# A nanobody on the strands and loops of a plant cystatin

The surface covered by this nanobody was a set of neighbouring strands, bordered by loops and the C-terminal tail, on a cystatin domain-containing protein from Rosoideae incertae sedis. All structures and binding effects described here were predicted, and none was measured.

Target sequence: MLRARYVLALLTVLFPLLAAGTEQNDASGWKPVLDISDRLVIDIGKFAVYEYDQNNHKDLVFQNVTEGAYKDVKEGTQYRLVITVRDNDSTLNPNPVYQAIVFRRPWDRFKKLLSFVQISN

Starting nanobody sequence: EVQLVESGGGLVQAGGSLRLSCAASGFNVSDNYMGWYRQAPGKQRVVVASIGIFGFTKYPDSVKGRFTISRDNAKNTVYLQMNSLKPEDTAVYYCAKGKNARAPIDHWGQGTQVTVSS

The predicted pose of the binder on its target:
């Protein structure tokens, strides 16, 4: 059991006592990643930035993951991450924030970048 | 220009409820880490609720189950619903904005007084 999911499961268990609808993320299937410093989560964030750079000819440098969610799907897990980067091509917004969605299949560690969108903040 | 304007504070009897509002301008609340902090006389400002970009919320044990943070993205407003209020909840309440959960708070509202009488 992943440490991030394990810690999140404890928080989820602490809130299940309210009848129907206690956990809003259950309706959408997205659950919070509790340990965003977990090596798996960081590796997924680095993969997202690398893939985006290659496909779009950008020079973004991964800095950190600041928020995460996951959703179990057929044959794997989708991760949604808030990622901070350094943009070496921008002086006006050198530290933009992105939201990424990455599919990961754990048995062969396959990853696919599904979405990578800048957050206006 | 970023602005945060709190409203909804006031005097309430113990056991009562209040709803605070934080009207935001110059940025989208849905793209930011948002929080409510409070400062009682002679004490440090402390977080009482936060809501992340993905909408997940966190509360300290002192208010868990009594306070609820929410946001209305169409009105660009963050709320704090406070139920079962106690005299210990008396404080100035501040709306706060950060770019993410790890960034320092970069903007504060001017605060709204909440006073809970016994």
């Amino acid at each position: 059991m992943l440490r991030a999911r394990y810690v999140l499961a404890l928080l989820t268990v602490l809130f299940p006592l309210l009848a129907a609808g206690t956990e809003q993320n259950d309706a959408s299937g997205w659950k919070p990643v509790l340990d965003i410093s977990d090596r798996l989560v960081i590796d997924i964030g680095k993969f997202a930035v690398y893939e985006y750079d290659q496909n779009n000819h950008k020079d973004l440098v991964f800095q950190n993951v600041t928020e995460g969610a996951y959703k179990d799907v057929k044959e794997g897990t989708q991760y949604r991450l808030v990622i901070t980067v350094r943009d070496n091509d921008s002086t006006l917004n050198p530290n933009p924030v992105y939201q990424a969605i990455v599919f990961r299949r754990p048995w062969d560690r396959f990853k696919k970048l599904l979405s990578f969108v800048q957050i206006s903040n | 220009e970023v602005q945060l304007v709190e409203s909804g504070g006031g005097l309430v009897q113990a056991g009562g409820s209040l709803r605070l509002s934080c009207a935001a301008s110059g940025f989208n609340v849905s793209d930011n880490y948002m929080g409510w902090y409070r400062q009682a006389p002679g004490k440090q400002r402390v977080v009482v609720a936060s809501i992340g970009i993905f909408g997940f919320t966190k509360y300290p044990d002192s208010v868990k189950g009594r306070f609820t943070i929410s946001r209305d993205n169409a009105k660009n407003t963050v709320y704090l619903q406070m139920n079962s209020l106690k005299p210990e909840d008396t404080a100035v309440y501040y709306c706060a904005k950060g770019k993410n959960a790890r960034a320092p708070i970069d903007h504060w509202g001017q605060g709204t007084q909440v006073t809970v009488s016994s």

Numbering ran sequentially along each chain, without an antibody scheme. In the starting model, the nanobody's CDR2 loop lay against the strands around target E67 and V82, CDR1 met the tail at target I119 and N121, and CDR3 reached both the tail and target T66. Each trial made one replacement in the working design, meaning the best variant so far, and was compared with it.

## CDR2 at the edge of the strands

Trial 1 made the replacement F56M, and the variant ranked far worse. The ring of binder F56 had rested against target N25, K31, P32 and A69, bridging a loop region and a strand. With methionine, the nanobody could not be placed on the target with confidence, so there were no new contacts to compare. A flexible, unbranched chain may have supported this edge poorly. F56 was kept.

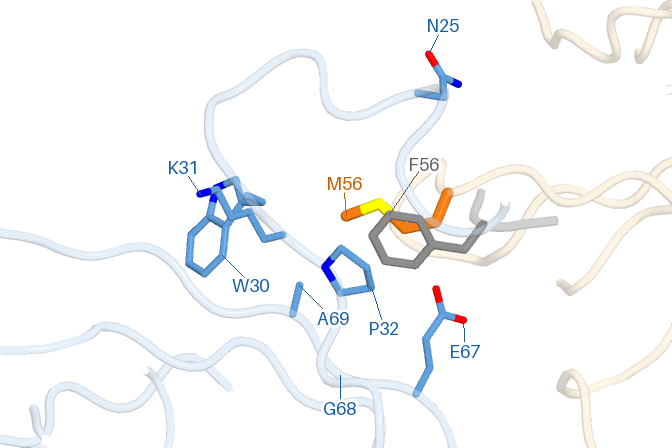
F56M is shown near target N25, K31, P32 and A69, with the old side chain gray, the new one orange and the target's residues blue. Only one of the repeated predictions is pictured each time, with dashes for its possible hydrogen bonds; the text counts only contacts that most of the models share.

## CDR1 and the target's tail

In trial 2, D31M was expected to give a weaker binder. Binder D31 had leaned on target I119 and made a backbone hydrogen bond to target N121. Methionine kept the I119 contact but lost that bond, and a hydrogen bond from binder K99 to the backbone of target N121 also disappeared. The longer, nonpolar side chain seemed to disturb the polar contacts along the tail.

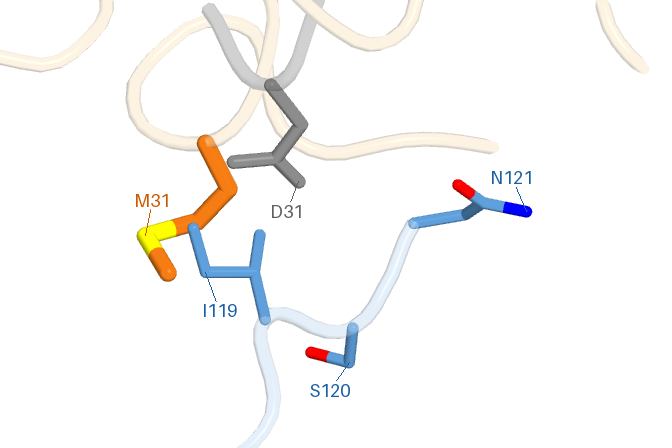
D31M is shown beside target I119, S120 and N121.

D31L, in trial 3, ranked worse than the working design. Leucine also touched target I119 without preserving the backbone bond to N121, and the nanobody shifted. Although a nonpolar residue might look a natural partner for an isoleucine, neither replacement benefited from the pairing, and D31 stayed.

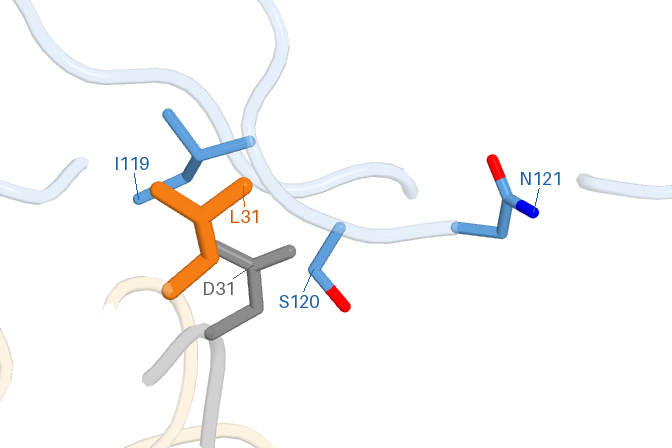
D31L is shown with target I119, S120 and N121.

## CDR2 on the face of the strands

Trial 4 tested F54W, which ranked far worse. Binder F54 had sat among target E67, G68, R80, L81, V82 and Q99, with a backbone hydrogen bond to E67. The tryptophan variant yielded no reliable arrangement of the complex. Glycine has no side chain and can leave a shallow hollow on a sheet, and the larger ring system plausibly exceeded the room above target G68.

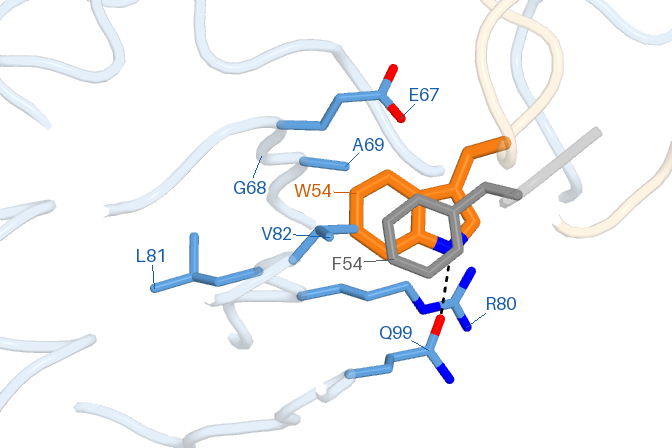
F54W is shown among target E67, G68, R80, V82 and Q99.

With F54Y in trial 5, the nanobody was expected to be a much weaker binder. The phenylalanine's seat around target G68 and V82 again gave way to an uncertain placement. Tyrosine adds only a hydroxyl, which suggested that the site lacked either the space for that group or a partner to compensate for burying it.

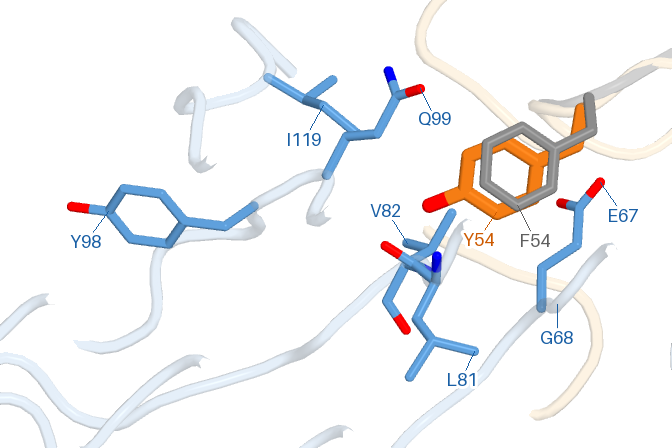
F54Y is overlaid on the earlier design's pose, near target G68, V82, Y98 and Q99.

Trial 6 introduced I53H, and it ranked worse. Histidine preserved the isoleucine's backbone hydrogen bond to target E67 and its contact with target V82. It even added a hydrogen bond to target Q99, while binder F54 gained contact with target A69. These contacts did not explain the decline. One possibility was that drawing a polar ring out of water cost more than the new bond repaid. I53 was retained.

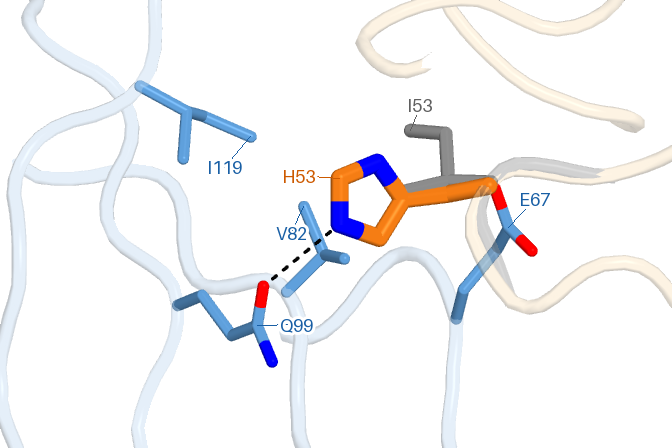
I53H is shown near target E67, V82 and Q99, with the old binder overlaid on the new pose.

The F54N variant of trial 7 ranked far worse. No dependable model of the complex emerged to compare with the phenylalanine's broad contact across the strands. Asparagine is smaller, so excess bulk was an unlikely cause. More probably, its polar amide was a poor cover for target G68 and V82. The starting sequence remained the working design.

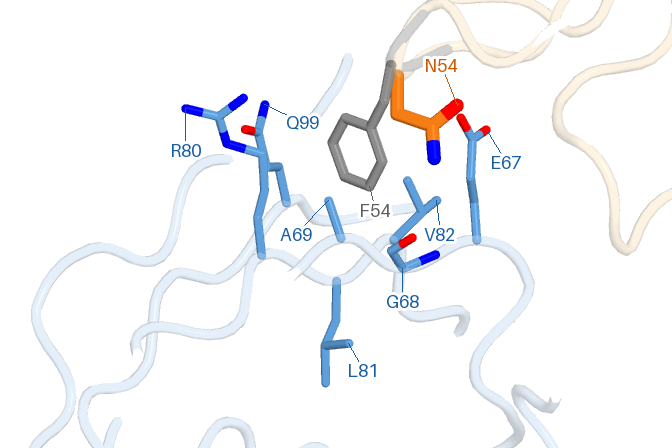
F54N is overlaid on the earlier design's pose, among target E67, G68, R80 and V82.

## CDR3 and CDR2 along the strands

In trial 8, N100V ranked better. Binder N100, in CDR3, had rested only on target T66, whereas valine reached target T84 and V97 as well. The nanobody moved, and binder K99 gave up its hydrogen bond to the backbone of target N121. Threonines carry methyl groups, so this patch was less polar than their hydroxyls might imply, and a compact nonpolar side chain probably suited it well enough to outweigh the lost bond. V100 entered the working design.

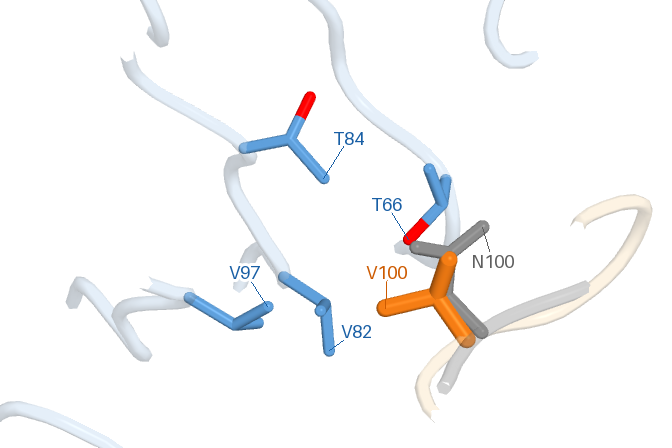
N100V is shown against target T66, V82, T84 and V97.

Trial 9 repeated F54W with V100 present, and the result was expected to be a far weaker binder. Phenylalanine had still occupied its site around target G68, R80 and V82, while tryptophan again left the nanobody's position unresolved. The change in CDR3 had apparently done nothing to accommodate a larger ring in CDR2, so F54 stayed.

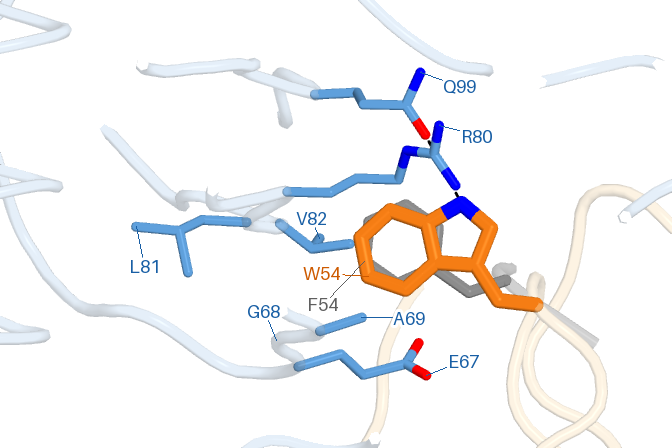
F54W is shown with target E67, G68, R80, V82 and Q99.

A101Q, in trial 10, was expected to make a stronger binder. Binder A101 had only grazed target T66, and glutamine brushed both T66 and E67 as the nanobody shifted. Such light contacts offered little explanation, and the benefit may have come from the altered seating of the whole binder. Q101 was carried forward alongside V100.

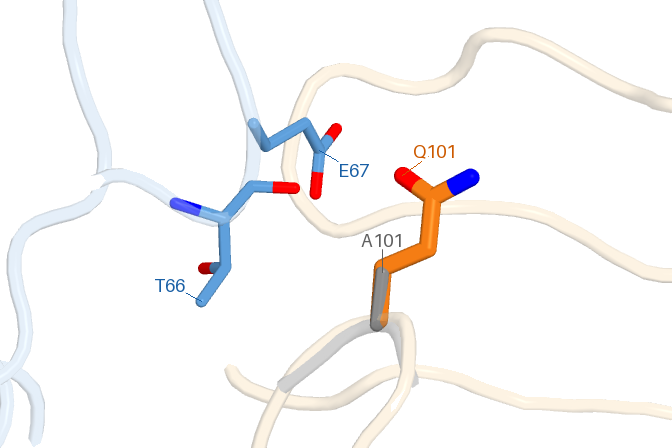
A101Q is shown beside target T66 and E67.

Trial 11 tried Q101Y, which ranked about the same. Tyrosine kept a glancing contact with target T66 and lost the one with E67. Binder position 101 seemed to lie at the rim of the interface, where a large ring could be accommodated without contributing anything further. The working design kept glutamine.

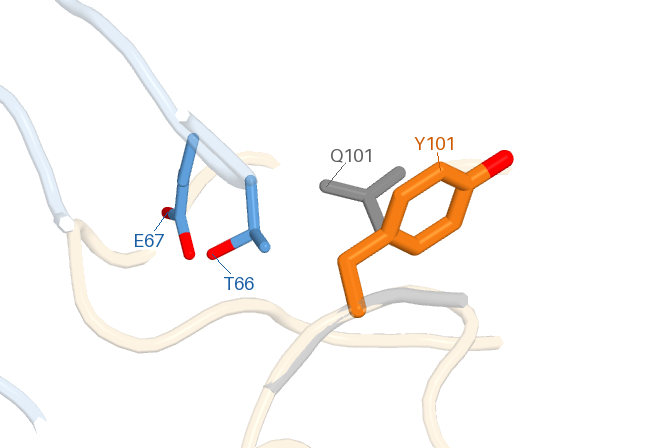
Q101Y is shown next to target T66 and E67.

## CDR1 at the tail and CDR2 across the sheet

The replacement in trial 12 was D31E, and it ranked worse. Like aspartate, glutamate lay against target I119 and made the backbone hydrogen bond to target N121, although the nanobody's position changed. With the charge and these contacts preserved, the cause was unclear. Together with methionine and leucine, however, glutamate suggested that side chains bulkier than aspartate fitted poorly here. D31 was retained.

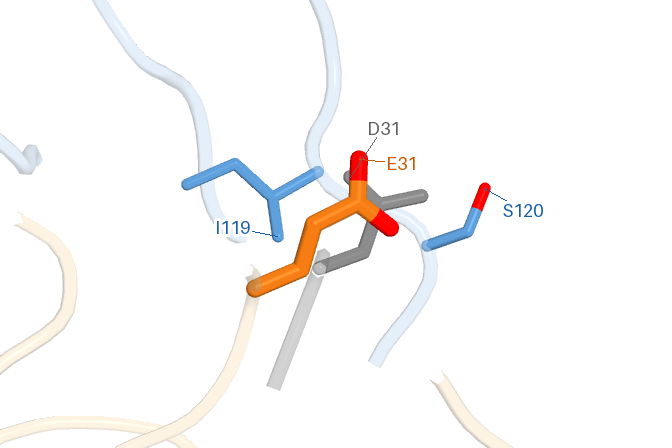
D31E is shown near target I119 and S120.

In trial 13, F54L ranked better. Leucine kept the backbone hydrogen bond to target E67 and the contacts with target E67, G68, R80 and V82, but no longer reached L81 or Q99. The nanobody resettled, and binder K99 gained a hydrogen bond to the backbone of target N95 and a contact with target V97. A smaller side chain that was still nonpolar may have covered the hollow while letting CDR3 sit more favorably. L54 joined V100 and Q101 in the working design.

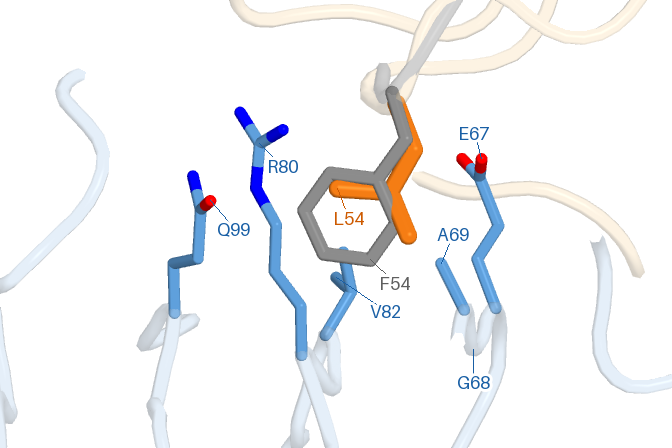
F54L is shown among target E67, G68, R80 and V82, with the old binder overlaid on the new pose.

Trial 14 made D31N and left the ranking essentially unchanged. Asparagine preserved the contact with target I119 and the backbone bond to N121. It also touched target S120 and hydrogen-bonded to its backbone, while binder K99 lost its packing against target N121. Since asparagine is close to aspartate in size but neutral, a short polar shape appeared to matter more than charge. The working design kept D31.

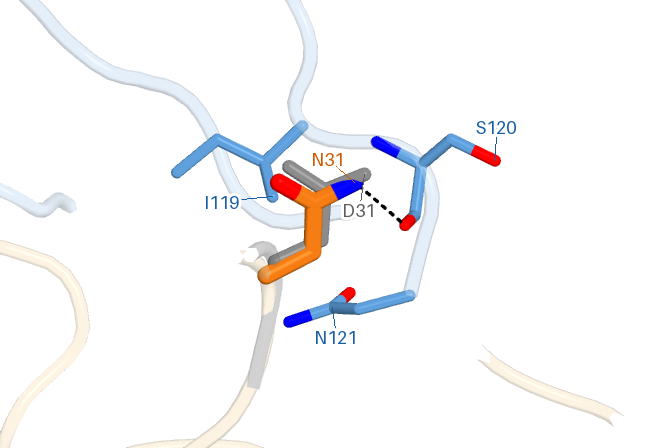
D31N is shown alongside target I119, S120 and N121.

With F56I in trial 15, the variant ranked about level with the working design. Binder F56 had by then lain against target W30, K31, P32 and A69, of which isoleucine retained only P32. As the nanobody shifted, binder L54 gained contact with target Q99, binder Q101 lost target E67, and binder R102 lost target I36. The thinner contacts did not explain the even result. A branched side chain may have substituted for the ring better than methionine had, but the two were tested in different backgrounds. F56 stayed.

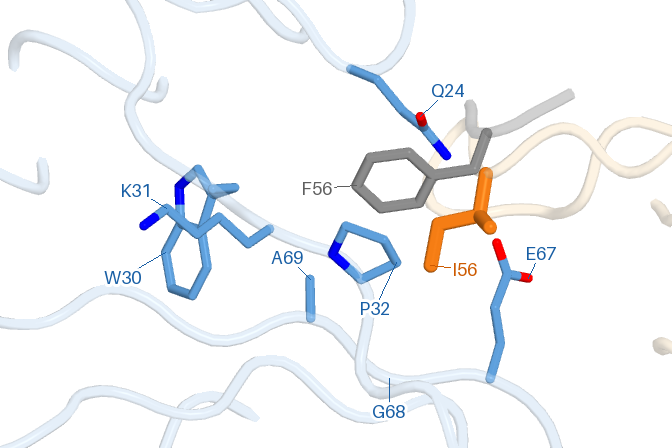
F56I is shown near target W30, K31, P32 and A69.

Trial 16 introduced L54D, which was expected to give a much weaker binder. Leucine had nestled among target E67, G68, R80 and V82, but the aspartate variant had no trustworthy placement. Although target R80 offered a positive charge nearby, a carboxylate here would probably have been partly buried and close to the negative target E67. As with asparagine, a smaller size seemed of no use without nonpolar character, and L54 was kept.

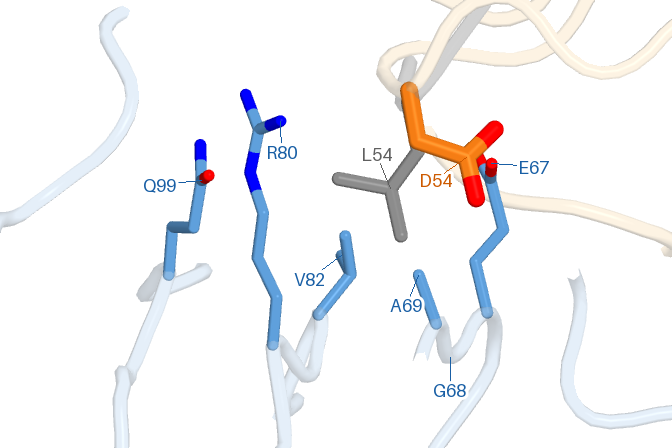
L54D is overlaid on the earlier design's pose, beside target E67, G68, R80 and V82.

## The whole interface

The best design overall came from trial 13 and carried F54L, N100V and A101Q. It ranked far better than the starting nanobody, and its interface was predicted with confidence.

Final nanobody sequence: EVQLVESGGGLVQAGGSLRLSCAASGFNVSDNYMGWYRQAPGKQRVVVASIGILGFTKYPDSVKGRFTISRDNAKNTVYLQMNSLKPEDTAVYYCAKGKVQRAPIDHWGQGTQVTVSS

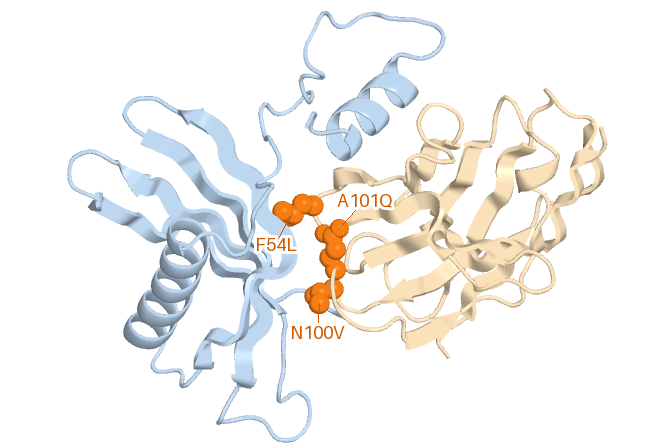
The whole final complex is shown with the target pale blue, the binder pale orange and the side chains that differ from the start as orange spheres.

The predictions favored a binder that covered the target's strands with moderately sized nonpolar side chains. Binder position 54, over target G68 and V82, was especially selective: leucine ranked best, followed by phenylalanine. Beside it, isoleucine was preferred to histidine at binder position 53, and both positions made backbone hydrogen bonds to target E67. Valine at binder position 100 extended the nonpolar cover to target T66, T84 and V97. Near target P32, binder position 56 accepted phenylalanine or, in the final background, isoleucine.

Around the rim, the predictions favored a short polar residue, aspartate or asparagine, at binder position 31 against the target's tail. At binder position 101, glutamine ranked above alanine, and tyrosine did about as well as glutamine. Binder K99 reached target N95, V97 and N121, and binder R102 rested on target I36, but neither was varied, so their preferences remained unknown.

The choices to avoid in the binder, according to these predictions, were tryptophan, tyrosine, asparagine or aspartate at 54, methionine at 56, histidine at 53, and longer or nonpolar side chains at 31. On this surface, matching size and polarity to each site was a better guide to predicted binding than simply adding contacts.